A minibinder for a bacterial GIY-YIG domain-containing protein

The target is a bacterial GIY-YIG domain-containing protein, possibly a single domain of it. The binding site combines an exposed beta strand with nearby helices and loops.

Target sequence: MFHYVYVLESLKNSSLYVGLTKNLKTRLQEHNRGLNFSTKSHKPWRIVYCEAFLNGDDAVRRERYLKTNQGARLLKRMLKEYFYSKRLKN

Starting binder, 91 residues: PRLLSEEITQERDGNELTTRGTTSFLVGNLRVDIAVEATRRRNPDTGEITIDLYFIMFVAPDTDEPIKEANKKEAISVFENFARRILAYVQ

In silico complex, binder last:
């Protein structure tokens, strides 16, 4: 069973949300149905990035890091480079 | 889903066996890029086996178009299936 640290981007305002789950399909659906207090006001959301781990402690540590200011800057730079590279290839 | 590319490599370094895989798929209008690394380690003193797995997925949707729910679910399934394949190489 995988432990997922996932990143959503709001289609409303481009903000990022970092979450942790064992069931990515269900959790994404909950966010878009407005069932999560932290994300309901900026729905709809799309998944843009995910890391997965066999060890749940590794996933918790990674989620914690990605929620720091340093982690958020890493995510933003990494995603910007990824999307830019796909536009150039397309 | 349409397979765009796939590469799987395996390396052994003493008590460490590592399988690395990359794959890219199209799922409807979504580009999904996946990288997985699985490492099996044997403790040389005790013989204890540990397996670590780390993998990442990028999804490059068109931000101006609605993303169909079925395509999201299929992308996640492709991701999970690829990760299980890579994990099996070290078990």
């Amino acid at each position: 069973m995988f432990h997922y640290v996932y990143v959503l981007e709001s289609l409303k305002n481009s903000s990022l949300y970092v979450g942790l789950t064992k069931n990515l399909k269900t959790r994404l659906q909950e966010h878009n149905r407005g069932l999560n207090f932290s994300t309901k006001s900026h729905k709809p959301w799309r998944i843009v990035y995910c890391e997965a781990f066999l060890n749940g402690d590794d996933a918790v540590r990674r989620e914690r890091y990605l929620k720091t200011n340093q982690g958020a800057r890493l995510l933003k730079r990494m995603l910007k480079e990824y999307f830019y590279s796909k536009r150039l290839k397309n | 889903p349409r397979l765009l590319s796939e590469e799987i490599t395996q390396e052994r370094d003493g008590n460490e066996l590592t399988t690395r895989g990359t794959t890219s798929f199209l799922v409807g209008n979504l580009r999904v890029d996946i990288a997985v690394e699985a490492t099996r380690r044997r403790n040389p003193d005790t013989g204890e086996i540990t397996i670590d797995l780390y993998f990442i997925m990028f999804v490059a949707p068109d931000t101006d178009e609605p993303i169909k729910e079925a395509n999201k679910k299929e992308a996640i399934s492709v991701f999970e299936n690829f990760a299980r394949r890579i994990l099996a190489y070290v078990q």

Nothing here is measured in a lab: the structures and the effect of every mutation are computed predictions.

The binder's fourth strand pairs with the target through backbone hydrogen bonds to target V48, C50 and A52. The binder's helix lies over target F2, Y4, L24, K25 and L28, while its third strand reaches target Y82 and K86. Each variant is made from, and compared with, the working design, meaning the best one so far. All mutations are in the binder.

E80M is strongly disfavored by the calculation. In the starting design, this helix glutamate rests against target Y4 and hydrogen bonds to it. Methionine lacks the carboxylate that makes that bond, but the variant cannot be placed reliably on the target, so the cause is uncertain. The glutamate stays.

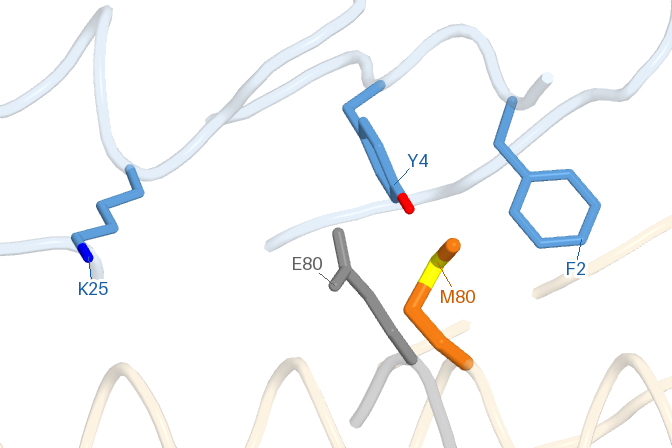
E80M beside target F2, Y4 and K25, with the old side chain in gray, the new one in orange and target residues in blue. Dashes in these pictures mark polar contacts in a single prediction; some don't hold up in repeat predictions, and the text doesn't count them.

I56L, in the fourth strand, leaves predicted binding about the same. Isoleucine touches target Y49 and E51, whereas leucine touches only Y49. The contact with E51 therefore seems to matter little, and the working design is unchanged.

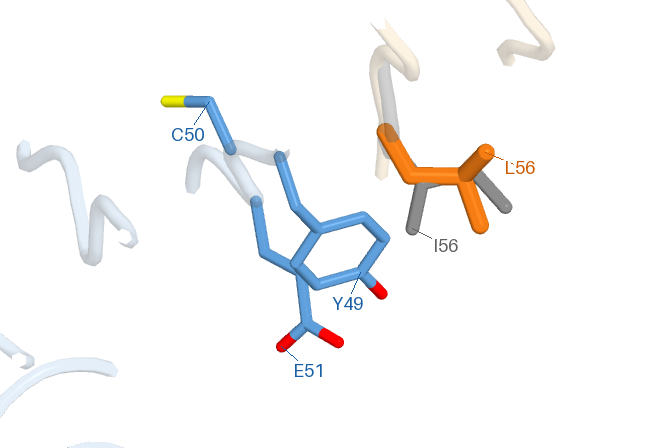
I56L with target Y49, C50 and E51.

A variant combining A60E and F79W is predicted to bind far more weakly. Binder A60, in the fourth strand, sits against target F83, and binder F79, in the helix, against target Y4 and C50. No dependable model of the new complex emerges. A charge beside an aromatic ring or an oversized tryptophan could be responsible, but the two effects cannot be separated. Neither mutation is kept.

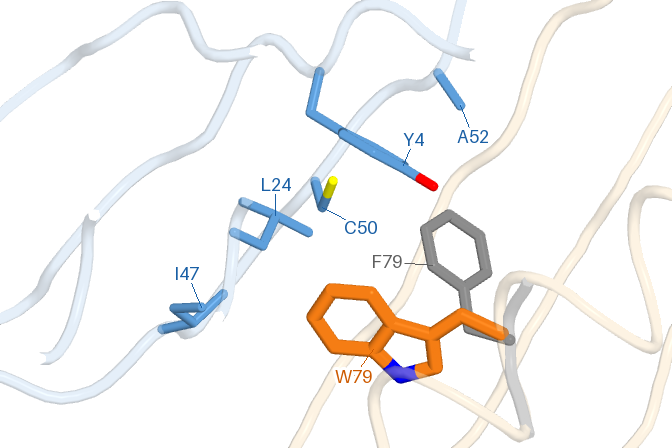
F79W among target Y4, L24, I47, C50 and A52.

L53M is strongly favored by the calculation and enters the working design. Both side chains at this fourth-strand position lie against target F2 and L54. Unbranched, flexible methionine may settle there more easily, though the contacts do not explain so large a gain. Meanwhile, binder I56 draws away from target E51, and binder E80 loses its contacts with target Y4, which suggests that the hydrogen bond there is dispensable.

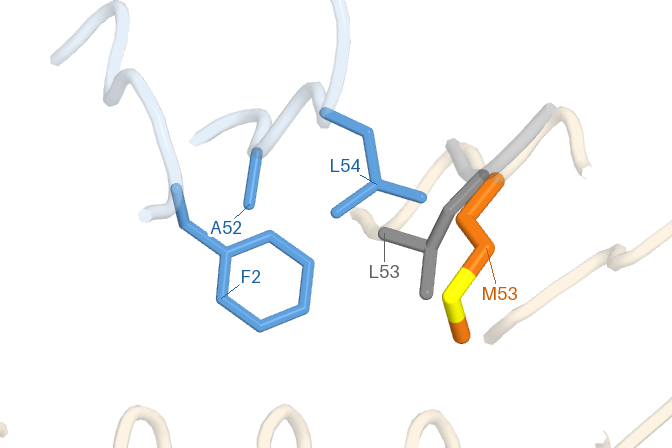
L53M with target F2, A52 and L54.

I56L, now alongside binder M53, makes no appreciable difference to the prediction. Isoleucine here only grazes target Y49, C50 and E51, while leucine rests against Y49. The closer contact brings no evident benefit, so isoleucine remains.

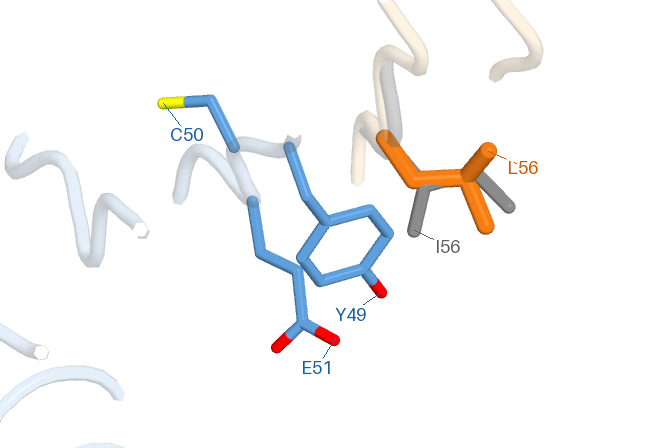
I56L next to target Y49, C50 and E51.

With Y54L, the binder is predicted to bind more weakly. This fourth-strand tyrosine lies against target E51 and F53 and hydrogen bonds to E51. Leucine retains only the contact with F53. The site appears to suit a side chain offering both a broad ring and a polar tip, and tyrosine is retained.

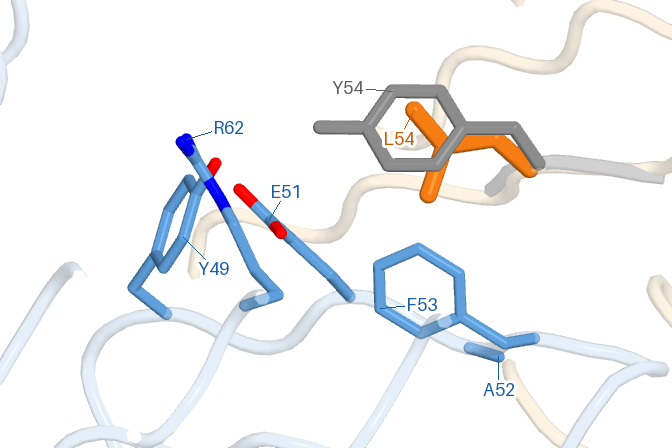
Y54L with target Y49, E51, A52, F53 and R62.

The calculation disfavors I76V, in the helix. Isoleucine reaches target L24, K25, L28 and I47, a largely hydrophobic patch. Valine, one carbon smaller, reaches only L24 and K25 and probably leaves the patch underfilled. The mutation is set aside.

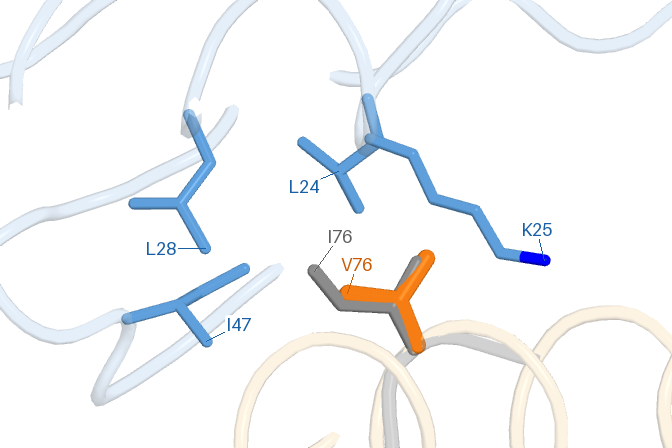
I76V among target L24, K25, L28 and I47.

R31K, in the third strand, is predicted to weaken binding greatly. Arginine and lysine both lie against target K86, placing one positive charge near another. Elsewhere, binder F55 and E80 gain contacts with target Y4, while binder F79 leaves target A52 and binder L87 leaves target F2. Arginine's more diffuse charge may be easier to tolerate, but the local contacts do not account for the size of the effect. Arginine stays.

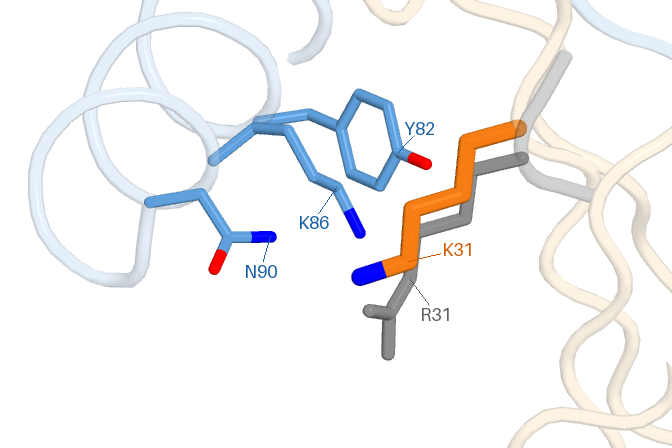
R31K near target Y82, K86 and N90.

The I56T variant is predicted to bind more tightly and becomes the working design. Threonine, like isoleucine, only brushes target Y49, C50 and E51, so the contacts offer no explanation. One possibility is that it keeps the branched shape that suits a strand while exposing less hydrophobic surface.

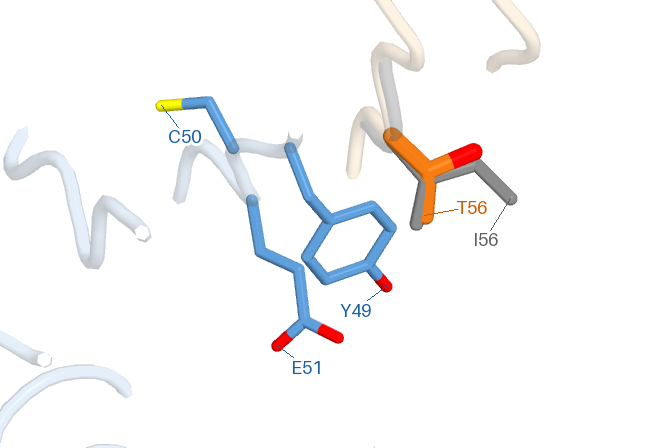
I56T with target Y49, C50 and E51.

F55V, in the fourth strand, is heavily disfavored by the calculation and is not kept. Phenylalanine touches target F2 and A52. Valine preserves the contact and backbone hydrogen bond with A52 but falls short of F2. Other contacts shift too: binder I51 leaves target L54 and binder K72 leaves target R46, while binder E80 regains target Y4. The penalty may reflect this wider rearrangement as much as the missing ring.

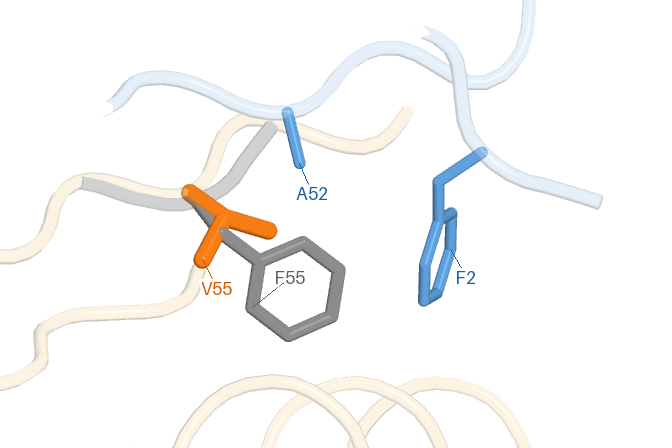
F55V beside target F2 and A52.

Predicted binding weakens with F58T. From the fourth strand, phenylalanine reaches into a hydrophobic cluster formed by target Y49, M78, L79 and Y82. Small, polar threonine touches only Y82, and the lost packing is a likely cause. The working design keeps phenylalanine.

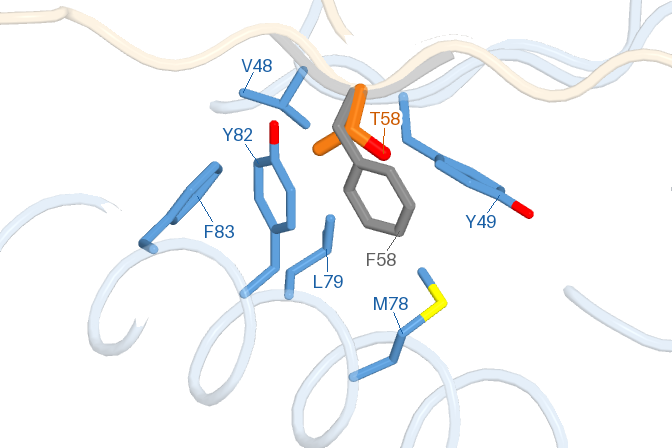
F58T among target V48, Y49, M78, L79, Y82 and F83.

L87F, near the end of the helix, is roughly neutral in the calculation. Leucine contacts target M1 and F2, whereas phenylalanine contacts target L54. This looks like an even exchange of hydrophobic partners, and leucine stays.

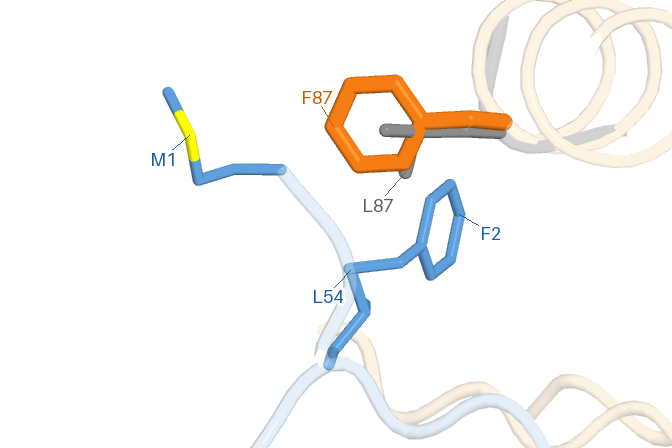
L87F with target M1, F2 and L54.

Together, D33E and I67V give a variant predicted to bind much more weakly. In the third strand, binder D33 hydrogen bonds to target Y82 and forms a salt bridge with target K86. The longer glutamate keeps the salt bridge and still touches Y82, but loses the hydrogen bond. In a loop, binder I67 skims target R46, while valine makes no lasting contact. Binder K72 also loses its hydrogen bond to the backbone of target W45. Aspartate's shorter reach may suit its site, but neither mutation can be blamed alone, and both are dropped.

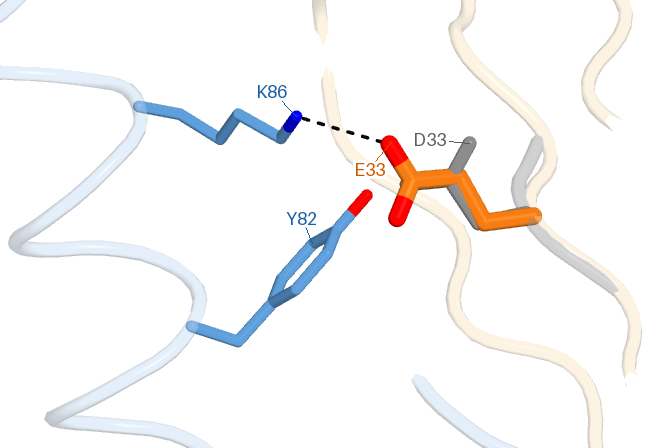
D33E beside target Y82 and K86.

Together, F55G and K73L are favored by the calculation, and both are carried forward. Glycine gives up the ring's packing against target F2 and A52 but keeps the backbone hydrogen bond to A52, which needs no side chain. Binder M53 now lies against target A52 and F53, perhaps using the freed space. In the helix, lysine at position 73 touches target Q29, and leucine adds target K25. Either mutation could supply the gain, so this does not show that glycine alone is an improvement.

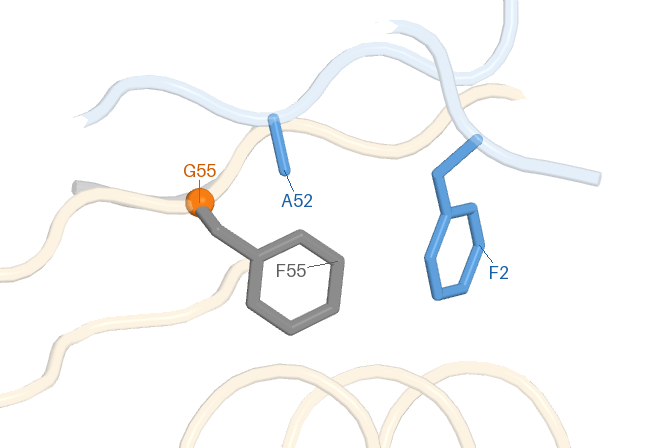
F55G with target F2 and A52.

M53L, which restores the starting residue, leaves the prediction essentially level. Leucine keeps methionine's contacts with target F2 and A52 and the backbone hydrogen bond to target L54, losing only target F53. Methionine stays, but its earlier advantage seems to depend on its surroundings, possibly on having a bulky neighbor at binder position 55.

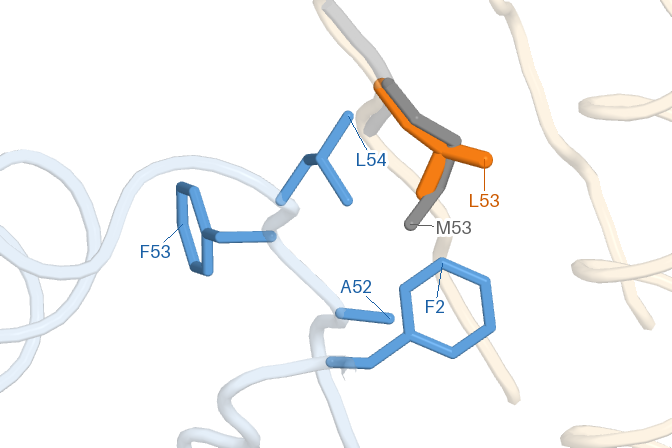
M53L among target F2, A52, F53 and L54.

G55Y is disfavored by the calculation. Tyrosine restores ring contacts with target F2 and A52. However, binder M53 shifts its side chain from target A52 and F53 to target L54 and loses its backbone hydrogen bond with that leucine. The two binder positions appear to compete for space, so a contact gained at one can cost the other. Glycine is retained.

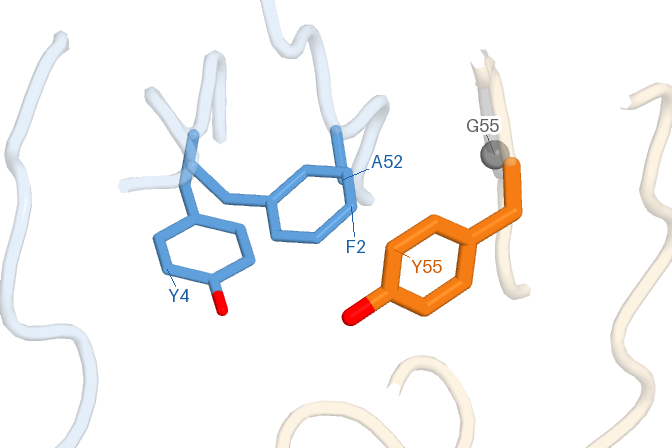
G55Y near target F2, Y4 and A52.

The T56F variant is predicted to bind about as tightly as the working design. Threonine by now rests against target Y49, and phenylalanine adds target E51. As with leucine earlier, packing at this position seems a poor guide to the outcome. Threonine remains.

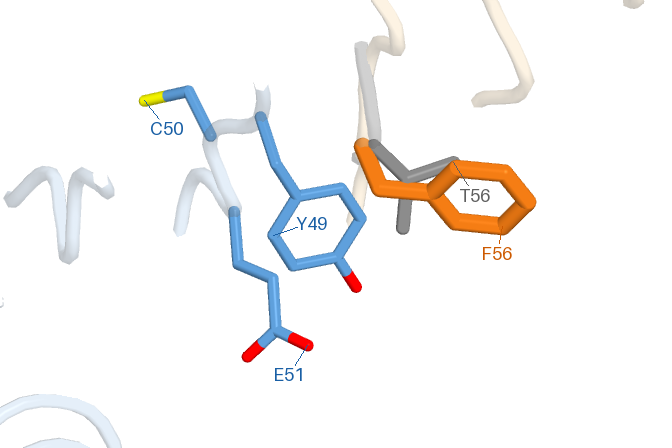
T56F with target Y49, C50 and E51.

K72G, in the helix, is predicted to tighten binding and joins the working design. Lysine lies against target L28 and hydrogen bonds to the backbone of target W45, whereas glycine only grazes target I47. Its neighbors gain, however: binder I67 meets target R46, binder E69 hydrogen bonds to target N32, and binder L73 reaches target L28. Removing the long side chain plausibly lets this part of the binder settle closer.

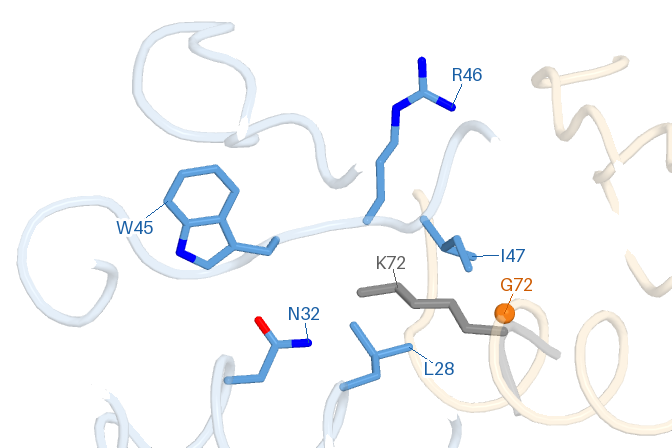
K72G among target L28, N32, W45, R46 and I47.

The best design of the series carries L53M, F55G, I56T, K72G and K73L. It is predicted to bind far more tightly than the starting design, and its interface is modelled with confidence.

Final sequence: PRLLSEEITQERDGNELTTRGTTSFLVGNLRVDIAVEATRRRNPDTGEITIDMYGTMFVAPDTDEPIKEANGLEAISVFENFARRILAYVQ

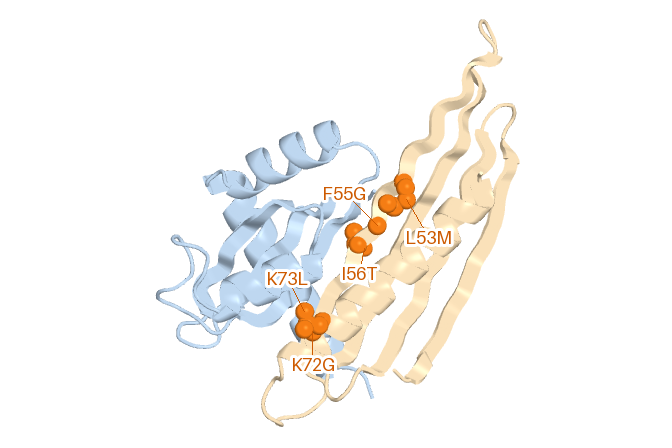
The whole final complex, with the target in pale blue, the binder in pale orange and the side chains that differ from the start as orange spheres.

Against this target, the predictions favor a binder strand that pairs with the backbone of target V48, C50, A52 and L54. Along that strand they favor tyrosine at binder position 54 for target E51 and F53, and a large hydrophobic ring at binder position 58 for target Y49, M78, L79 and Y82. Binder positions 53 and 55 are best chosen together. Methionine at 53 is preferred when 55 is phenylalanine, while leucine serves about equally in the later design with glycine there. Binder position 56 suits threonine and shows no need for more bulk.

On the binder's helix, the predictions favor isoleucine at 76 for the patch around target L24 and I47, and glycine at 72 beside a leucine at 73, although that leucine is never tested alone. They also support keeping binder F79 and E80 near target Y4, and binder R31 and D33 near target K86, with the evidence for F79 and D33 coming only from paired mutations. The changes they advise against in the binder are smaller side chains at 54, 58 or 76, valine or tyrosine at 55, methionine at 80 and even the seemingly conservative lysine at 31.